Designing a nanobody against bacteriohemerythrin

The site on bacteriohemerythrin poses a problem of charge and water. It is a helical surface crowded with aspartates and glutamates, with basic residues and tyrosines scattered among them. A binder has to displace water from these groups and offer enough in return.

Target sequence: MFKWKEEFSVNIKSIDEQHKELFKIGNSLYEIVSIKDGVDRYDEIVEILHKLMDYAEYHFDFEEKLLEENGFPYLKQHRRQHDSFIQKVRSIDERDIDEKQKTIGMDLIIFIANWIESHILKTDMEYKEYMNDKGVY

Starting nanobody: QVQLQESGGGLVQAGGSLRLSCAGSGRTESIFMMAWFRQAPGKEREFVSSILLRIGKAVYRDSVKGRFTIARDNAANAVYLQMNSLKPEDTAVYYCAAKESGSREYYWGQGTQVTVSS

Folding the sequences together gives this model.
Amino acid sequence: MFKWKEEFSVNIKSIDEQHKELFKIGNSLYEIVSIKDGVDRYDEIVEILHKLMDYAEYHFDFEEKLLEENGFPYLKQHRRQHDSFIQKVRSIDERDIDEKQKTIGMDLIIFIANWIESHILKTDMEYKEYMNDKGVY
Amino acid sequence: QVQLQESGGGLVQAGGSLRLSCAGSGRTESIFMMAWFRQAPGKEREFVSSILLRIGKAVYRDSVKGRFTIARDNAANAVYLQMNSLKPEDTAVYYCAAKESGSREYYWGQGTQVTVSS
Repeated sequence: MFKWKEEFSVNIKSIDEQHKELFKIGNSLYEIVSIKDGVDRYDEIVEILHKLMDYAEYHFDFEEKLLEENGFPYLKQHRRQHDSFIQKVRSIDERDIDEKQKTIGMDLIIFIANWIESHILKTDMEYKEYMNDKGVY
Repeated sequence: QVQLQESGGGLVQAGGSLRLSCAGSGRTESIFMMAWFRQAPGKEREFVSSILLRIGKAVYRDSVKGRFTIARDNAANAVYLQMNSLKPEDTAVYYCAAKESGSREYYWGQGTQVTVSS
């Protein structure tokens, strides 16, 4: 889970480095949630989740600007997927804060991992050829 | 409502150093990233550096890598840009910017003039 594979590359150095960083932060989150020694690390888990989401928002903004600058025709759909992901994770985080329920755990991390992998392999791959043809790599 | 106040600009000879400061006030709890941009006369505003406040990860424009360092002080809601080995090409108005979670728009400061003489 959160392991970089060569098939994730979109052949754009800056984007690939950011995807690798997403996986690195996500792996830190997976590791801390997976510890089963009876110690309560919930606050630490929440802090790492917030770091992951900050990086994701930075990455989405960077990616969208790069696509916009190069006229990628499906940018609106790409942004919508980004917005949907952010809203989904935020709604869980807000519920944790507002209702004081510990809602962040392995199920959310599995969701995040699957979402990131699928988004890269299906949606981000849609811009690979277009952007490389524009000289972006 | 986030307000950004830059300081530290001025006139310096080529090869010199300046340290820019940007202090944030208001509703800063949702600010996750702060950045520096610059605009020379007759040119478009360009990215200089950014930092993710919670992580501390910095990003730099290629032309300033190794010369400029961005740093954060989260307790003061502030960021700094240490500019070394300044060149006449670095002459610009430098703007502090901040980004709120869930928004694609920046908050902008008023700008501070940096002038590097040869």

Every structure and binding effect here is a prediction from modelled interfaces, with nothing measured. Residues are numbered sequentially along each chain, without an antibody numbering scheme. Each candidate carries swaps in the binder and is compared with the template, the best design so far.

The first candidate is p.Arg104Phe, in CDR3. The arginine forms salt bridges with target Glu64 and Asp83 while lying against the similarly charged Arg79. The variant is predicted to bind far less strongly, and it has no reliable modelled pose. Phenylalanine removes the possible repulsion but cannot pair with either acid, which is likely the greater cost.

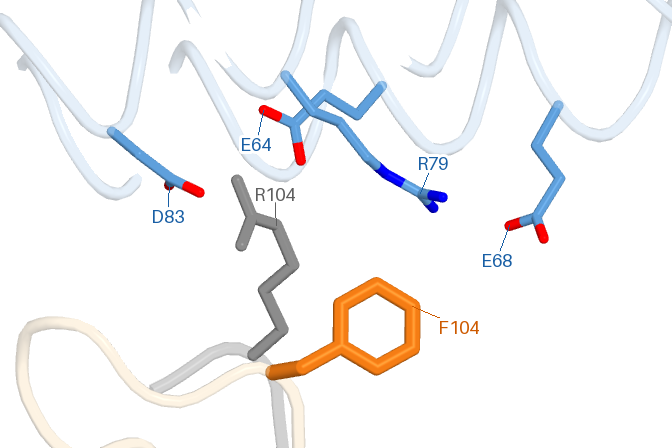
Swap p.Arg104Phe on the template's pose near target Glu64, Arg79 and Asp83, with the old side chain gray, the new one orange and target residues blue. Here and below, any dashes link polar atoms that lie close in one sampled model; the description keeps to bonds found in a majority of the models.

The next candidate combines p.Ile55Asn in CDR2 with p.Ser101Val in CDR3. The isoleucine rests on target Lys51 and Tyr55, and the serine hydrogen-bonds to target Arg90. Next to the template, this variant is predicted to bind much worse. Its placement is uncertain. One swap makes a nonpolar contact polar and the other removes a hydroxyl, so either could be responsible.

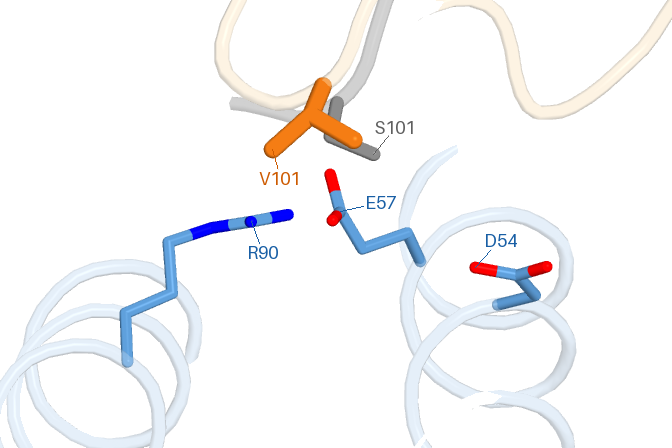
Swap p.Ser101Val on the template's pose, with target Asp54, Glu57 and Arg90.

With p.Ile55Leu, the side chain resting on target Lys51 and Tyr55 changes only its branching. The variant wins on predicted affinity and becomes the template. Leucine keeps those contacts and also reaches target Ile25, although binder Val59 leaves target Tyr58. The added hydrophobic contact plausibly explains the gain in this pose.

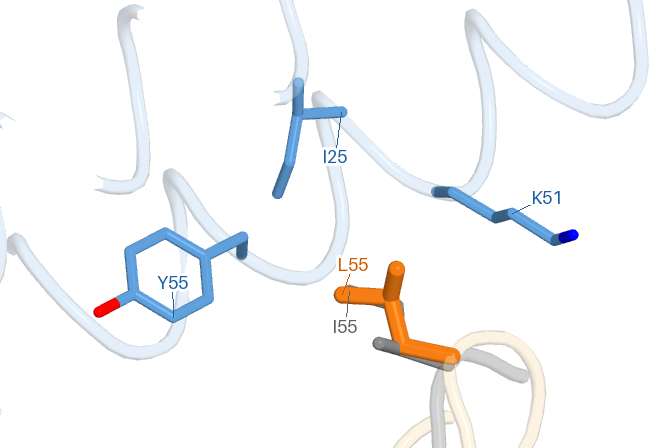
Swap p.Ile55Leu, with target Ile25, Lys51 and Tyr55.

In CDR1, p.Phe32Tyr adds a hydroxyl to a ring lying against target Asp54 and Glu57. In the modelling, this makes little difference to binding, and the template stays. Tyrosine also touches target Tyr58, but its hydroxyl makes no evident hydrogen bond, which may be why it adds so little.

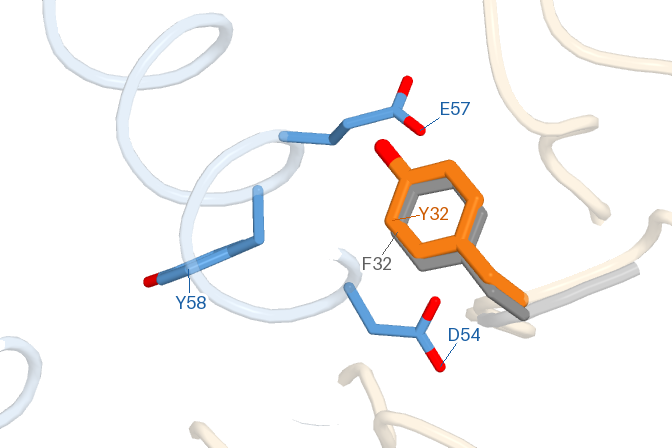
Swap p.Phe32Tyr, with target Asp54, Glu57 and Tyr58.

The swap p.Lys99His replaces a CDR3 lysine that forms a salt bridge with target Asp61. The variant is expected to bind much less strongly. Histidine only grazes Asp61, the pose shifts, and binder Arg54 comes away from target Lys51. A shorter, mostly neutral side chain seems unable to sustain the ion pair.

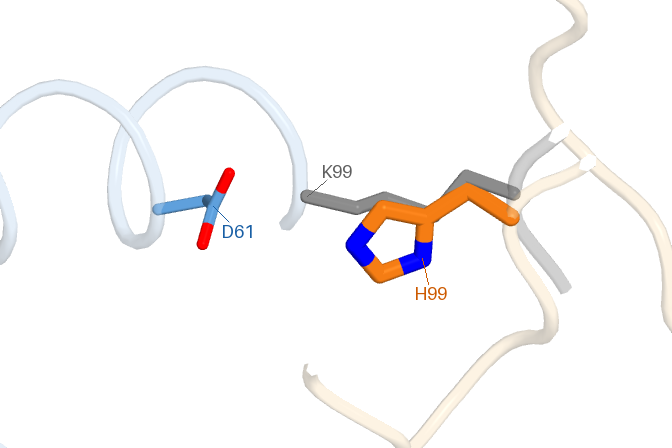
Swap p.Lys99His, with target Asp61.

Another candidate joins p.Leu52Trp and p.Arg104Tyr. The CDR2 leucine sits against target Tyr55 and Tyr58, while the arginine bridges target Glu64 and Asp83. Predicted binding is far worse than the template's, and no dependable pose emerges. Losing the charge at 104 could be enough, as with phenylalanine, so the effect of tryptophan remains unknown.

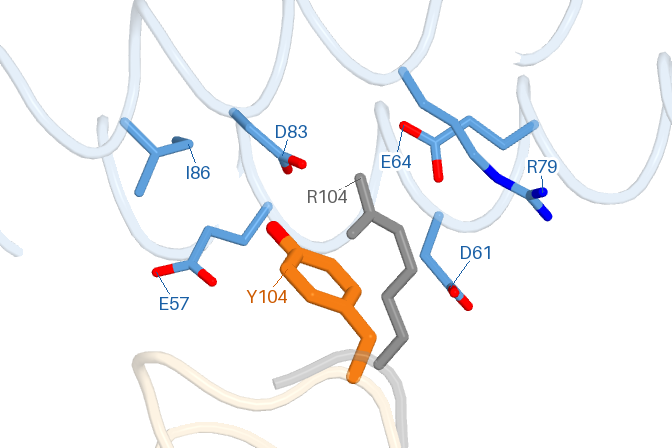
Swap p.Arg104Tyr on the template's pose, with target residues including Glu64, Arg79 and Asp83.

The swap p.Arg104Leu puts an aliphatic side chain in place of the same arginine that pairs with target Glu64 and Asp83. The variant loses heavily on predicted affinity, again without a trustworthy pose. Since leucine fares as poorly as the rings, the missing charge is a likelier cause than aromatic bulk.

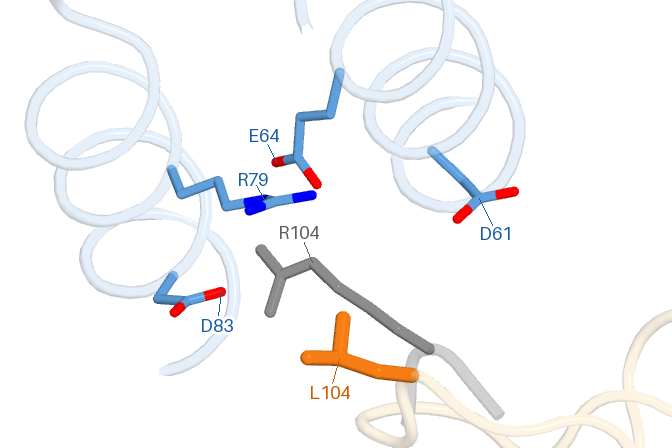
Swap p.Arg104Leu on the template's pose, with target Asp61, Glu64, Arg79 and Asp83.

Two conservative swaps come together in p.Arg54Lys and p.Ser103Thr. The CDR2 arginine lies along target His50 and Lys51 and forms a salt bridge with target Asp54; the CDR3 serine just brushes target Glu57. The pair amounts to a large predicted loss for binding. Threonine remains peripheral, while lysine hardly reaches Asp54. Binder Leu55 also leaves target Ile25 and Tyr55. New contacts, from binder Met33 to target Tyr58 and Asp61 and a salt bridge from binder Lys57 to target Glu21, apparently do not compensate. The contacts suggest that arginine's reach and flat guanidinium group matter as well as its charge, though neither swap is isolated.

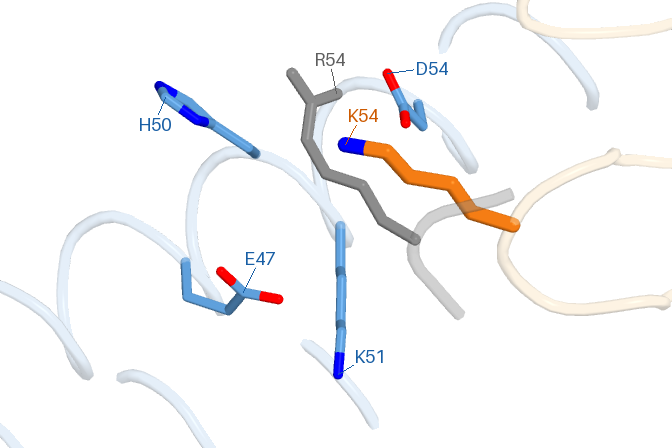
Swap p.Arg54Lys, with target Glu47, His50, Lys51 and Asp54.

With p.Lys99Thr, a small polar residue replaces the lysine paired with target Asp61. The variant is predicted to bind far less strongly, and its position on the target is unresolved. Like histidine, threonine presumably lacks the length and charge to engage the aspartate.

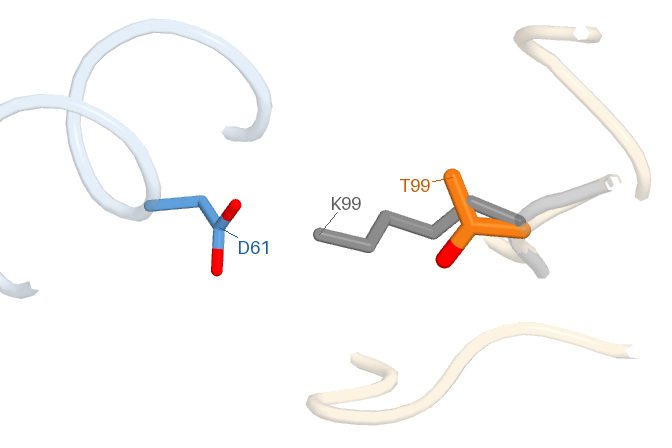
Swap p.Lys99Thr on the template's pose, with target Asp61.

The candidate with p.Leu52Asp and p.Leu55Ile alters the leucines that cover target Tyr55 and Tyr58, and target Ile25, Lys51 and Tyr55, respectively. It is expected to bind much worse than the template, and it has no convincing pose. Restoring isoleucine undoes the earlier gain, but the starting design has a pose with that residue. Aspartate is therefore the likelier disruptor, bringing negative charge to aromatic rings on an already acidic surface.

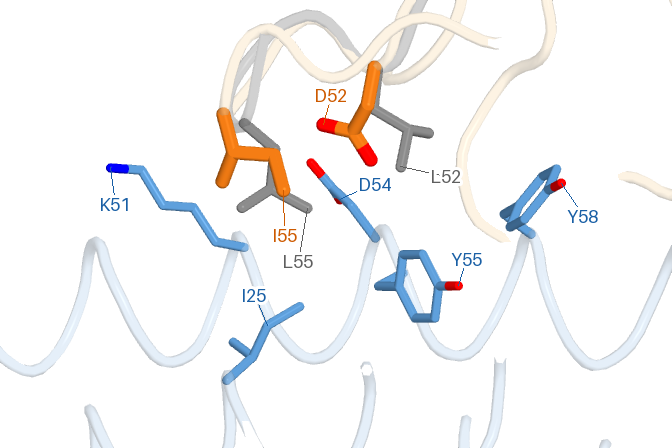
Swaps p.Leu52Asp and p.Leu55Ile on the template's pose, with target Ile25, Lys51, Asp54, Tyr55 and Tyr58.

Next, p.Arg54Leu accompanies p.Leu55Ile. In the template, the arginine touches target His50 and Lys51 and pairs with Asp54, while the leucine touches target Ile25, Lys51 and Tyr55. The variant loses on predicted affinity. The new Leu54 keeps the contacts with His50 and Lys51 but has no salt bridge, and Ile55 no longer reaches Ile25. Because isoleucine is already a predicted step back here, the cost of losing arginine is unclear.

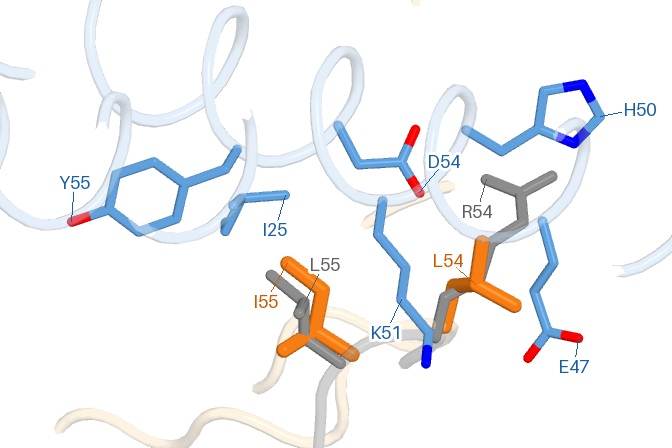
Swaps p.Arg54Leu and p.Leu55Ile, with target Ile25, His50, Lys51, Asp54 and Tyr55.

The pairing of p.Phe32Tyr and p.Arg54Ile changes the ring beside target Asp54 and Glu57 and the arginine spanning target His50, Lys51 and Asp54. The computed result is a major loss for binding. Tyrosine again adds target Tyr58, while isoleucine retains only Lys51. As the tyrosine is about neutral alone, the loss probably comes from position 54, which gives up both its salt bridge and much of its packing.

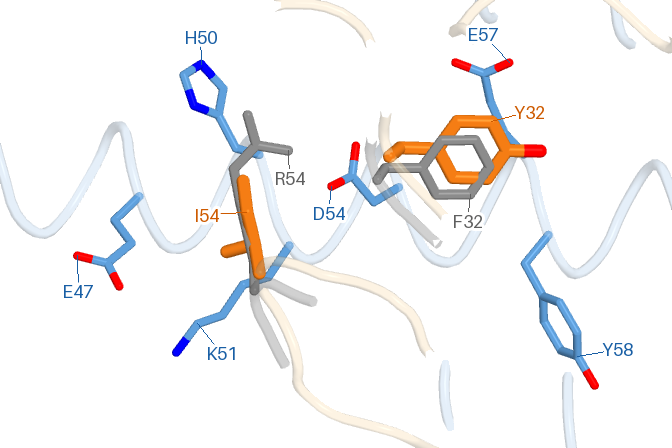
Swaps p.Phe32Tyr and p.Arg54Ile, with target His50, Lys51, Asp54, Glu57 and Tyr58.

The swaps p.Phe32Met and p.Gly102Asp both concern target Glu57, which the phenylalanine touches, along with Asp54, and the CDR3 glycine hydrogen-bonds through its backbone. The variant is expected to bind much less strongly, and modelling cannot place it reliably. An aspartate there could repel Glu57 or strain the loop, but methionine may also contribute.

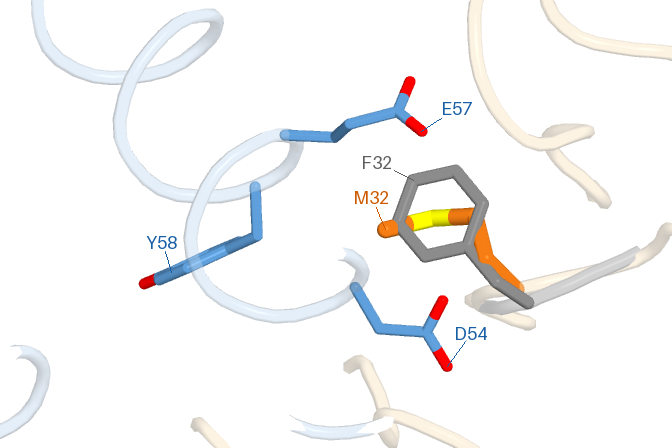
Swap p.Phe32Met on the template's pose, with target Asp54, Glu57 and Tyr58.

With p.Leu52Tyr, an aromatic residue replaces the leucine against target Tyr55 and Tyr58. The variant is predicted to bind about as well as the template, which is retained. The new tyrosine lies against Tyr58 and hydrogen-bonds to target Asp61, and the pose shifts. Binder Leu55 gains target Asp54 and Tyr58 but loses Ile25, binder Lys57 gains Tyr58, and binder Arg54 leaves target His50 and Lys51. These gains and losses seem to cancel.

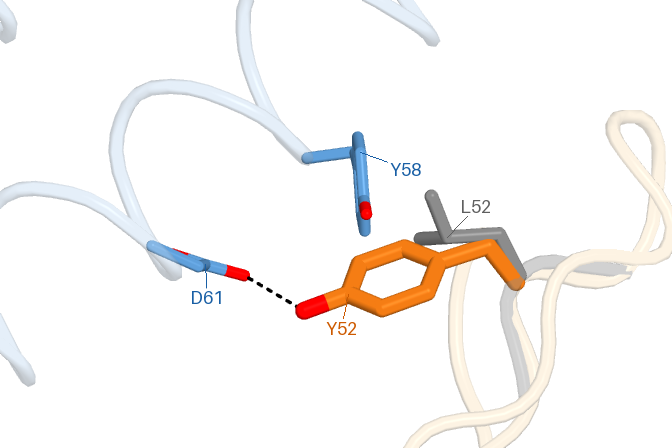
Swap p.Leu52Tyr, with the template laid onto the new pose beside target Tyr58 and Asp61.

The swap p.Arg54Tyr puts a ring where arginine runs past target His50 and Lys51 to pair with Asp54. The variant loses by a wide margin on predicted affinity and lacks a credible pose. Tyrosine cannot make the salt bridge, and its rigid ring may fit poorly along the arginine's path.

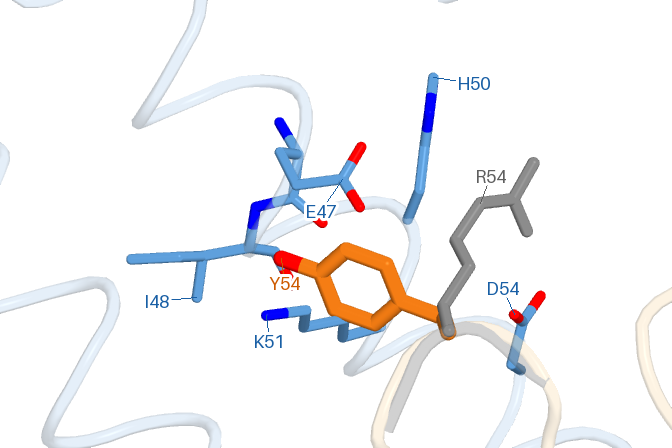
Swap p.Arg54Tyr on the template's pose, with target Glu47, His50, Lys51 and Asp54.

Another candidate pairs p.Leu52Tyr with p.Lys99Arg, changing the leucine on target Tyr55 and Tyr58 and the lysine bridged to target Asp61. The combination is a predicted gain for binding, and both swaps enter the template. Binder Tyr52 lies against Tyr58 and hydrogen-bonds to Asp61, while Arg99 keeps the salt bridge. Binder Leu55 trades target Ile25 and Lys51 for Asp54 and Tyr58, and binder Lys57 moves from target Glu21 to Tyr58. Since the tyrosine alone is about neutral, arginine appears to supply the advantage, at least alongside it. Its guanidinium may meet the carboxylate with better geometry.

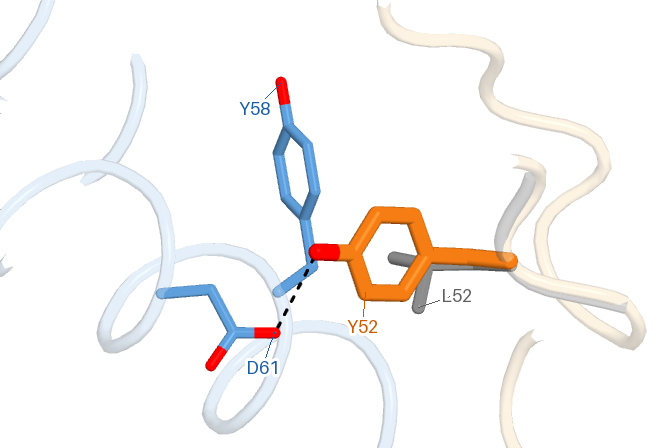
Swap p.Leu52Tyr, with the previous template laid onto the new pose beside target Tyr58 and Asp61.

On this template, p.Phe32Leu is combined with p.Leu55Ile. The phenylalanine now touches target Glu57, and the leucine rests on target Asp54, Tyr55 and Tyr58. The variant is predicted to bind more strongly, and both swaps are kept. Binder Leu32 touches Asp54 as well as Glu57, and Ile55 keeps the same partners as leucine. Binder Arg99 gains a salt bridge with Glu57, while binder Lys57 leaves target Tyr55. The smaller residue at 32 may give the arginine room, and leucine's earlier advantage at 55 may have lapsed with the Ile25 contact. Neither swap can be credited separately.

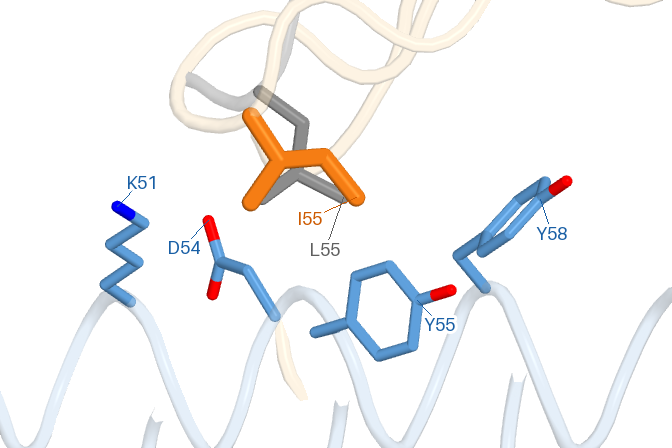
Swap p.Leu55Ile, with target Lys51, Asp54, Tyr55 and Tyr58.

That candidate is the best overall. It differs from the start by p.Phe32Leu, p.Leu52Tyr and p.Lys99Arg, has a confidently modelled interface, and is predicted to bind far better.

Final nanobody: QVQLQESGGGLVQAGGSLRLSCAGSGRTESILMMAWFRQAPGKEREFVSSIYLRIGKAVYRDSVKGRFTIARDNAANAVYLQMNSLKPEDTAVYYCAARESGSREYYWGQGTQVTVSS

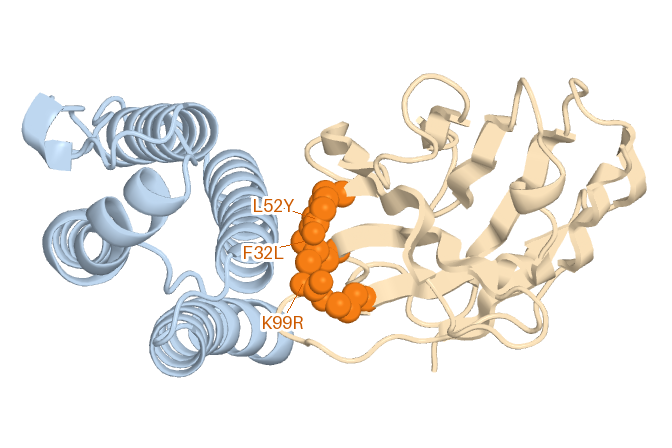
The final complex, with the target pale blue, the binder pale orange and side chains that differ from the start as orange spheres.

For this target, the predictions favor long, positively charged side chains facing the acids. In the final model, binder Arg54 pairs with target Glu47 and Asp54 while lying along His50 and Lys51. Binder Arg99 pairs with target Glu57 and Asp61, and binder Arg104 with target Glu64 and Asp83, despite the nearby Arg79. Every candidate that removes the charge at one of these positions is predicted to bind worse, and even lysine looks a poor substitute at 54.

Around the target's tyrosines, the predictions favor close, largely nonpolar packing. Tyrosine suits binder position 52 when combined with Arg99, meeting both Tyr58 and Asp61. Position 55 suits a branched aliphatic residue, with the choice apparently depending on pose and neighbors, and 32 accepts leucine or an aromatic ring against target Asp54 and Glu57. Binder Ser101, beside target Arg90, and Gly102, bonded through its backbone to target Glu57, seem prudent to keep. Aspartate at 52 or 102 and asparagine at 55 look best avoided, although each is seen only alongside another swap.